# Tuning a helical minibinder against endoribonuclease YbeY

Target, YbeY from Alphaproteobacteria: MIEIEVEDDAWSGALPEVEAVVSRAASAALGTIKGDIVILLTDDETVRDINARFRDRDRPTNVLSFPAAESAFPHLGDLTLAYGVCAREAVEQGKTLSDHLSHLTVHGVLHLLGRDHEDDAEAEEMEAEERSILASLGVADPYTTDDLPPGDA

Starting binder, 72 residues: PPYYFNLVNRFLRVMRRARRRAERGEGAELTEEDRRELRRILEELRAMMRENPDEDSEFLRELYREVAERLR

Predicted complex (target, then binder):
């Protein structure tokens, strides 16, 4: 089950179908895997506070992934997305907010499922998986020479 | 990232939505949904402390106390 909580009205203001976009992207990334995910659509200040508390970083990032412990099954984990960072990145990269958000959601879900990009081989494998999922959603390949990688949990 | 980050993030989310309700004049009390989530967080904390008794134990015990205080 995909639960979406919108904490910042800017998301709905910029993209009225934001919950449908995120739900479709997360479901596509899950595929047939059973489990529950909570996705929080929030503001930059909230993400900055989270980063400062957990990562000793006093700045926002686009997406944070919080995997759940095995004992929390069927809960797989939580994603948290910062509106301002995501919106600015979409403009900078020449993407719609919908397409950028779809990419970040897929990326975050793959992290909750245990994917990683610590080295080049893992990064290439994860990127290939992301491209395949996003193609099924009609979203253009996010990994061109001009794209910046999504934030990490 | 450490699995307890998930629990802290969920706790902070409950506290944020409670604060927002209070700011809108809707009352300061936790909803039953909020209380169910905090109870889940406590259960997960207990399980985590049992499985890893030496790892971050002071932090986890303090988090447990903090969450439990909000349920009162």

The site on the target has a nonpolar patch around Phe54, Phe66 and Pro67, and acidic residues including Glu5, Glu7 and Asp78. The binder's first helix meets the patch with its early residues and the acids with a row of arginines. Its second helix passes the target's Ala72.

All structures here are predicted, and every effect on binding is computed from those models rather than measured. Each round mutates the binder and compares the result with the current lead, the best design so far.

## Round 1: p.Leu12Tyr and p.Glu44Asp

With p.Leu12Tyr and p.Glu44Asp, the design ranks better than the start and becomes the current lead. In helix 1, Leu12 only grazes the target's Arg53, whereas tyrosine rests against it, plausibly because the ring reaches farther. In helix 2, the shorter Asp44 still meets target Ala72. Binder Arg10 also gains contact with target His75. Neither mutation can be credited alone.

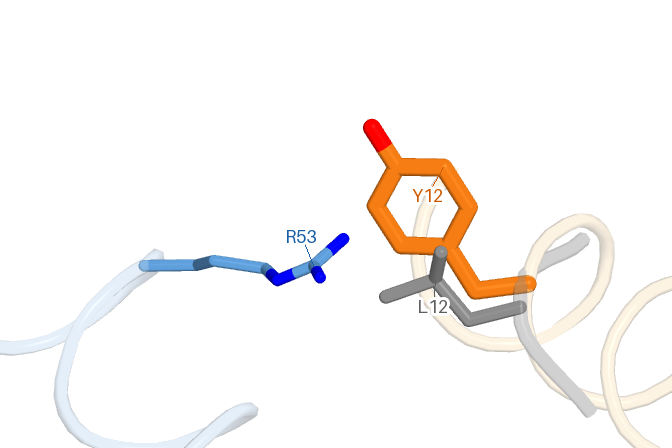
The p.Leu12Tyr mutation beside target Arg53, with the old side chain gray, the new one orange and the target blue. Here and below, any dashes link polar atoms that lie close in one sampled model; the description keeps to bonds found in a majority of the models.

## Round 2: p.Asn9Val and p.Met48Leu

Together, p.Asn9Val and p.Met48Leu are predicted to impair binding severely, so the lead stays. In the lead, Asn9 of helix 1 lies against target Phe54 and Phe66, while Met48 of helix 2 brushes target Ala69 and Ser71. The variant cannot be placed reliably, and the old contacts do not explain why.

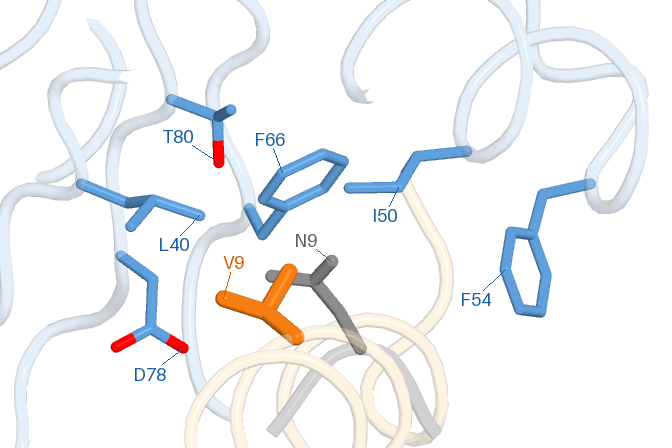
The p.Asn9Val mutation among target residues including Ile50, Phe54 and Phe66.

## Round 3: p.Arg20Ile and p.Asp44Leu

Predicted affinity falls sharply with p.Arg20Ile and p.Asp44Leu, and both are dropped. The lead's Arg20, in helix 1, forms salt bridges with target Glu7 and Asp43 and hydrogen bonds to the target's Thr46 and Glu7 backbone. An isoleucine side chain can do neither, which may be why no dependable binding mode emerges. Leucine also replaces the aspartate beside target Ala72.

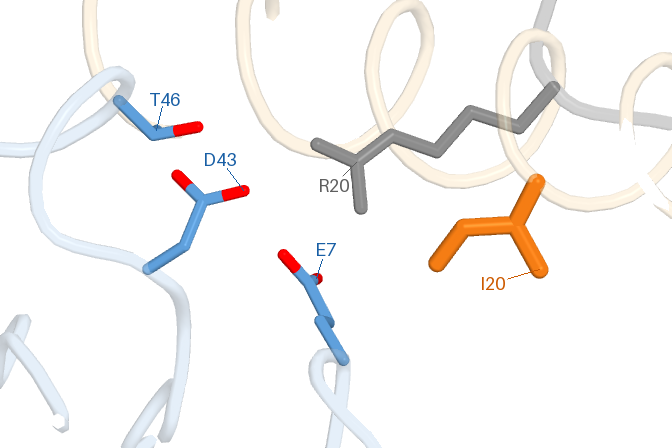
The p.Arg20Ile mutation with target Glu7, Asp43 and Thr46.

## Round 4: p.Arg10Glu and p.Arg40Leu

The variant carrying p.Arg10Glu and p.Arg40Leu ranks far worse and is set aside, its position on the target uncertain. The lead's Arg10 touches target His75 and Asp78, so glutamate would probably bring like charges together. Binder Arg40, in helix 2, has no consistent partner at this stage, though its loss could still matter.

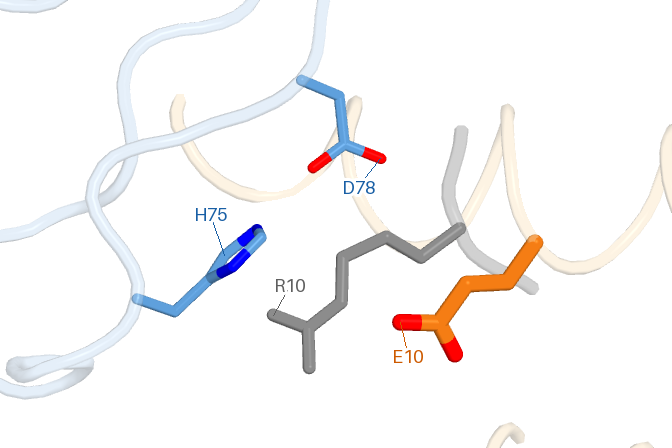
The p.Arg10Glu mutation with target His75 and Asp78.

## Round 5: p.Asn6Ile and p.Arg16Pro

Introducing p.Asn6Ile and p.Arg16Pro is predicted to destabilize the complex greatly, and the lead stands. Its Asn6 nestles against target Phe66, Pro67 and Ala68, hydrogen bonding to the target's Phe66 backbone and Asp78. Its Arg16 pairs with target Glu7 and touches target Thr46. The new model is too uncertain to read, but isoleucine lacks the amide, and proline removes a charge and may distort helix 1.

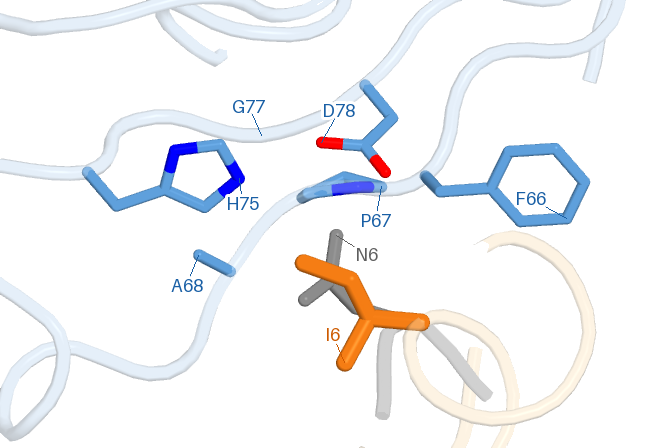
The p.Asn6Ile mutation near target Phe66, Pro67, Ala68 and Asp78.

## Round 6: p.Arg40Val and p.Asp44Met

The pair p.Arg40Val and p.Asp44Met ranks far worse and is not kept. The variant finds no convincing placement, although the lead's Arg40 has no regular partner and its Asp44 meets only target Ala72. These sparse contacts leave the loss unexplained; removing charges from helix 2 might affect the binder itself.

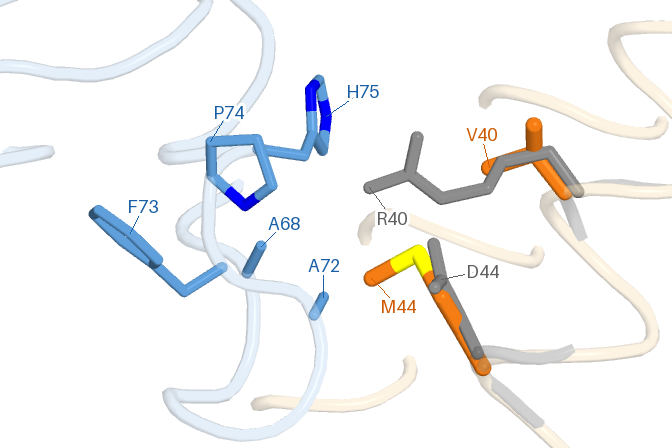
The p.Asp44Met and p.Arg40Val mutations, overlaid on the earlier pose, near target Ala72, Phe73 and Pro74.

## Round 7: p.Tyr3His and p.Arg20Gln

With p.Tyr3His and p.Arg20Gln, predicted affinity falls steeply, leaving the lead unchanged. Binder Tyr3, early in helix 1, covers target Pro67, Ala68 and Ala69. Histidine offers a smaller, more polar ring, and glutamine cannot reproduce the salt bridges of binder Arg20. Either loss could account for the poorly defined complex.

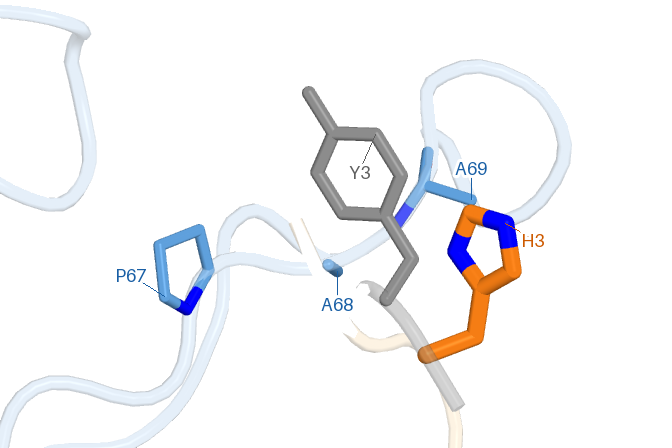
The p.Tyr3His mutation with target Pro67, Ala68 and Ala69.

## Round 8: p.Tyr4His and p.Phe5Leu

Together, p.Tyr4His and p.Phe5Leu are predicted to improve binding, and both enter the lead. In helix 1, position 4 has no lasting target contact before or after, while Leu5 takes over the contacts with target Phe54 and Phe66. A ring therefore seems unnecessary at position 5. Binder Tyr12 now reaches target Phe54 too, perhaps because the helix settles differently.

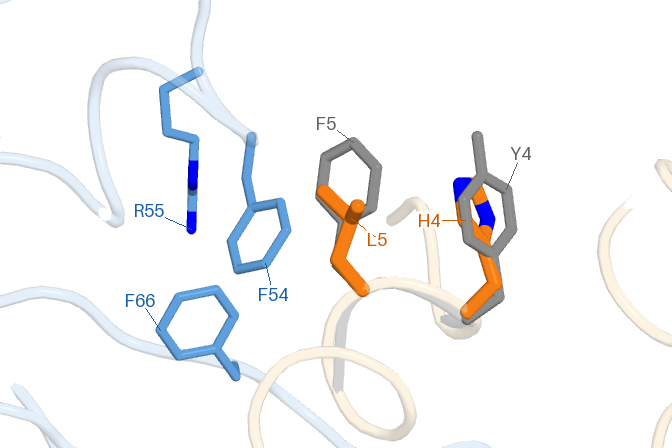
The p.Phe5Leu and p.Tyr4His mutations with target Phe54, Arg55 and Phe66.

## Round 9: p.Leu5Gly and p.Glu51Asp

The combination of p.Leu5Gly and p.Glu51Asp ranks far worse and is discarded. No trustworthy arrangement is found. Glycine removes the side chain lying against target Phe54 and Phe66 and may loosen the helix. That seems the likelier cause, since binder Glu51, in helix 2, only skims target Ser71.

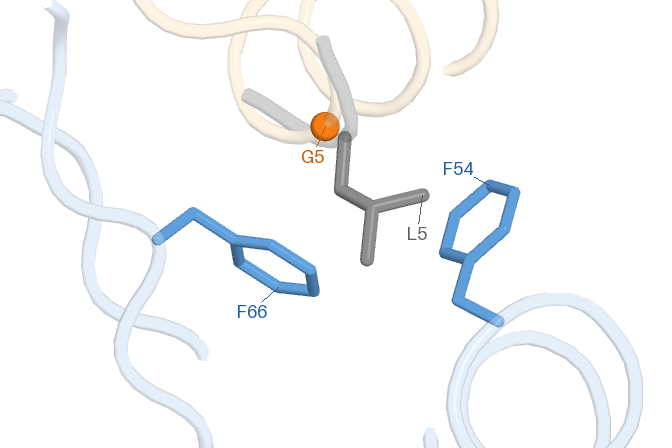
The p.Leu5Gly mutation, overlaid on the earlier pose, with target Phe54 and Phe66.

## Round 10: p.Tyr3Gln and p.Arg17Met

Applying p.Tyr3Gln and p.Arg17Met is predicted to impair binding greatly, so neither is retained. The binder loses its ring over target Pro67 to Ala69, along with the helix 1 charge that pairs with target Glu5. The new geometry is unresolved, but both losses plausibly contribute.

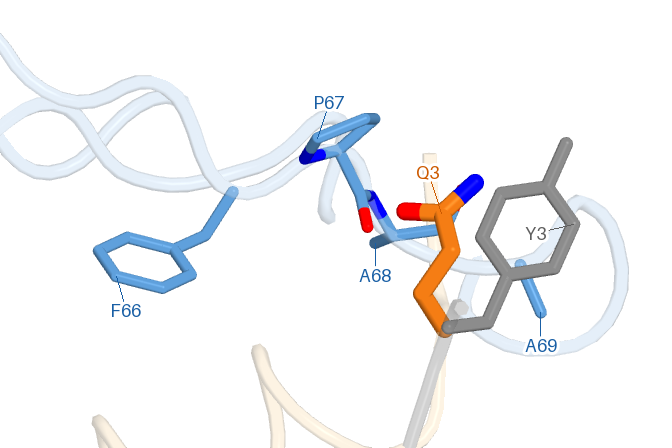
The p.Tyr3Gln mutation, overlaid on the earlier pose, with target Phe66 to Ala69.

## Round 11: p.Tyr3Phe and p.Arg16Phe

The design with p.Tyr3Phe and p.Arg16Phe ranks far worse, and the lead holds. Binder position 3 loses only a hydroxyl, whereas position 16 trades its salt bridge to target Glu7 for a bulky, neutral ring. Chemistry points to the latter, although the variant yields no credible interface to check.

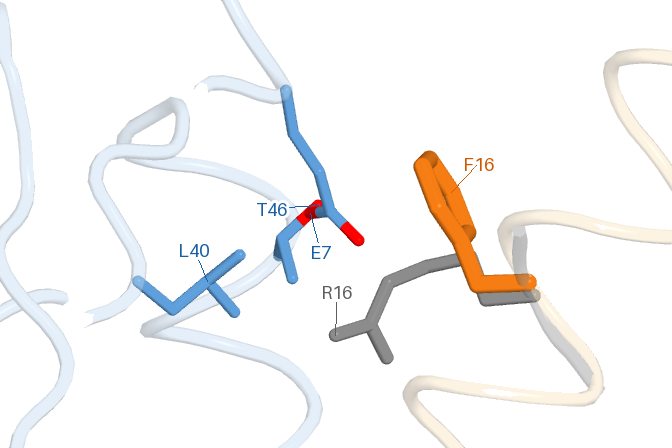
The p.Arg16Phe mutation, overlaid on the earlier pose, with target Glu7, Leu40 and Thr46.

## Round 12: p.Arg17Phe and p.Met48Phe

After p.Arg17Phe and p.Met48Phe, predicted affinity falls a long way, and the pair is rejected. Phenylalanine cannot replace the salt bridge from binder Arg17 to target Glu5. A rigid ring at binder position 48 might also crowd target Ala69 and Ser71, but the model is too doubtful to show this.

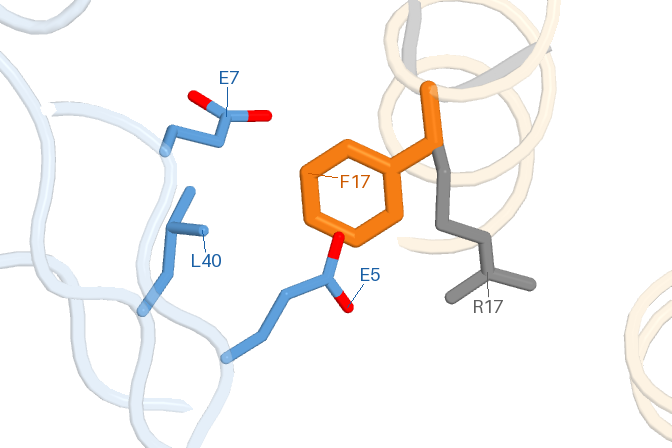
The p.Arg17Phe mutation, overlaid on the earlier pose, with target Glu5, Glu7 and Leu40.

## Round 13: p.Tyr3Asp and p.Asn9Val

Combining p.Tyr3Asp and p.Asn9Val is predicted to destabilize the complex severely, so the lead remains. Short, charged aspartate seems a poor substitute for a ring against target Pro67 to Ala69. The lead's Asn9 touches target Phe66, but with no reliable structure for the variant, valine's part is unknown.

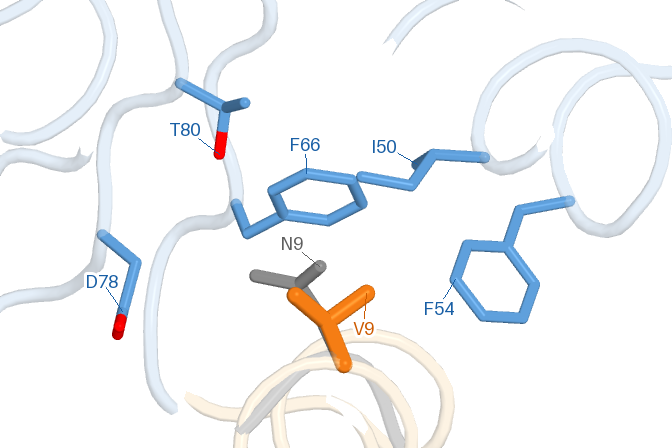
The p.Asn9Val mutation, overlaid on the earlier pose, near target Ile50, Phe54 and Phe66.

## Round 14: p.Asn9Pro and p.Arg40Ile

With p.Asn9Pro and p.Arg40Ile, the design ranks far worse and goes no further. Its placement is unclear, but proline probably disrupts helix 1 beside target Phe66. In the current lead, Arg40 hydrogen bonds to the backbone of target Ala72, which an isoleucine side chain cannot do.

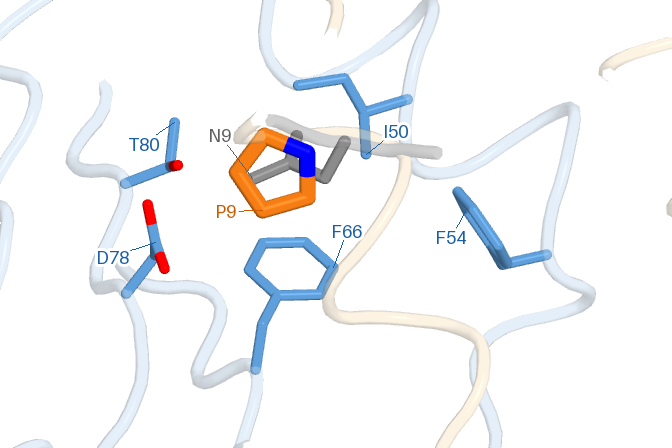
The p.Asn9Pro mutation near target Ile50, Phe54 and Phe66.

## Round 15: p.Val8Gly and p.Asn9Val

Combining p.Val8Gly and p.Asn9Val is predicted to stabilize the complex, giving a new lead. In helix 1, Gly8 gives up most of its predecessor's contact with target Phe54, while Val9 touches that ring as well as target Phe66. Binder Tyr12 gains packing against target Asp49 and Ile50, plus a hydrogen bond to that aspartate. In exchange, binder Arg10, Arg13 and Arg20 lose contact with target Asp78, Leu40 and Asp43, respectively.

The same Val9 appears in rounds 2 and 13, both times beside Val8. Glycine may make room for it to settle on the nonpolar patch, or the accompanying mutations may have caused those earlier losses.

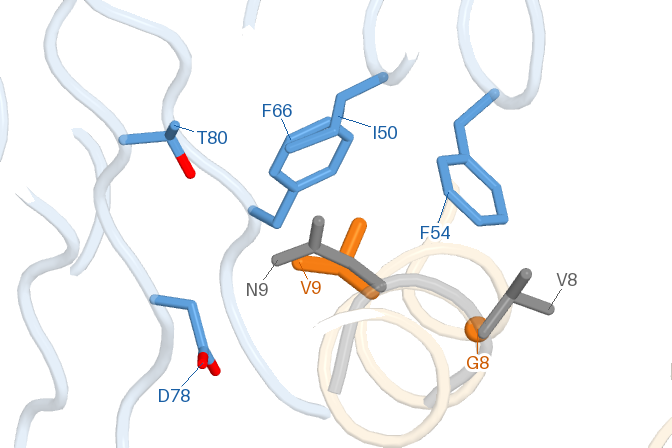
The p.Asn9Val and p.Val8Gly mutations near target Ile50, Phe54 and Phe66.

## Round 16: p.Gly8Val and p.Val9Trp

With p.Gly8Val and p.Val9Trp, predicted affinity falls sharply, and the lead is kept. Binder Val8 regains target Phe54. The new tryptophan leaves that ring, keeps target Phe66 and reaches target Leu40, Ile50 and Asp78. However, binder Tyr12 no longer packs against target Asp49 and Ile50, nor binder Arg13 against target Glu5. The added bulk may prop the helix away, buying local contacts at its neighbors' expense.

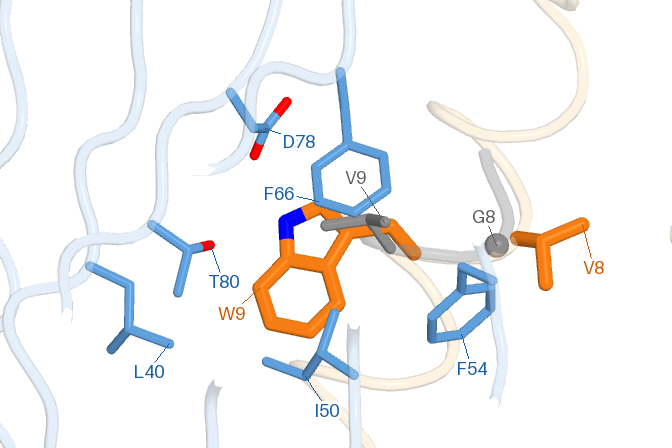
The p.Val9Trp and p.Gly8Val mutations near target Leu40, Ile50, Phe54 and Phe66.

## Round 17: p.Ala22Gly and p.Ala47Val

The pair p.Ala22Gly and p.Ala47Val leaves predicted affinity about the same and is not adopted. Binder position 22, in helix 1, has no persistent target contact in either form. Position 47, in helix 2, only grazes target Ser71 either way. Such peripheral sites plausibly tolerate small changes.

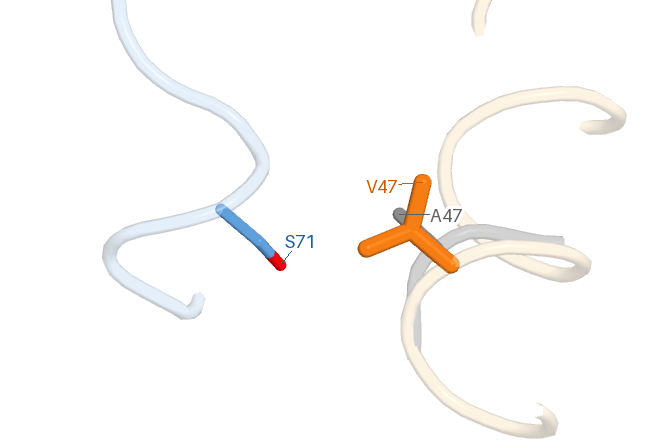
The p.Ala47Val mutation with target Ser71.

## Round 18: p.Asn6Leu and p.Glu33Gln

Together, p.Asn6Leu and p.Glu33Gln are predicted to impair binding severely, and neither is carried forward. Neutralizing binder Glu33, in helix 2, should ease repulsion from target Glu3, yet no well-defined complex results. Like isoleucine in round 5, leucine cannot make asparagine's hydrogen bonds to the target's Phe66 backbone and Asp78, which probably outweighs any relief.

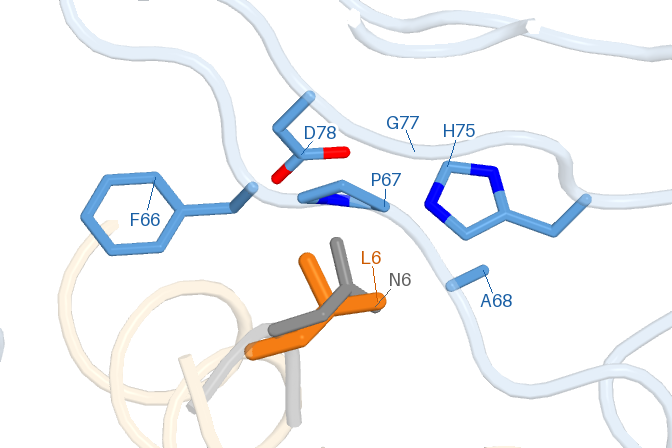
The p.Asn6Leu mutation near target Phe66, Pro67, Ala68 and Asp78.

## The resulting design

The best design is the lead from round 15, which ranks far better than the start and has a confidently predicted interface. It carries p.Tyr4His, p.Phe5Leu, p.Val8Gly, p.Asn9Val, p.Leu12Tyr and p.Glu44Asp.

Final binder: PPYHLNLGVRFYRVMRRARRRAERGEGAELTEEDRRELRRILEDLRAMMRENPDEDSEFLRELYREVAERLR

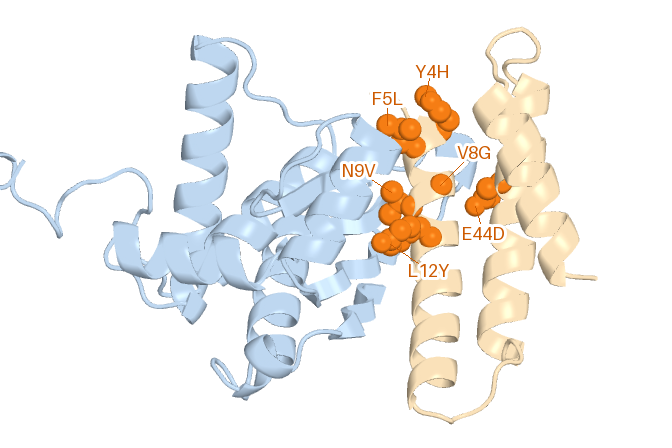
The whole final complex, with the target pale blue, the binder pale orange and side chains that differ from the start as orange spheres.

## What YbeY wants from a binder

Because mutations come in pairs, preferences at single positions are inferences. The predictions favor an interface carried by helix 1, with moderately sized nonpolar residues, Leu5 and Val9, against target Phe54 and Phe66, and a small neighbor at binder position 8. They favor a tyrosine at position 12, whose ring and hydroxyl together engage target Asp49, Ile50, Arg53 and Phe54, and another at position 3, over target Pro67 to Ala69.

Among polar residues, they favor keeping binder Asn6 for its hydrogen bonds, Arg10 beside target His75, and binder Arg13, Arg16, Arg17 and Arg20 facing the target's Glu5, Glu7 and Asp78. Helix 2 fares best with its charged Arg40 and Asp44 beside target Ala72.

The predictions argue against proline within helix 1, glycine at position 5, combined bulk at positions 8 and 9, an acid at position 10, and nonpolar replacements for the binder's Asn6 or its interface arginines.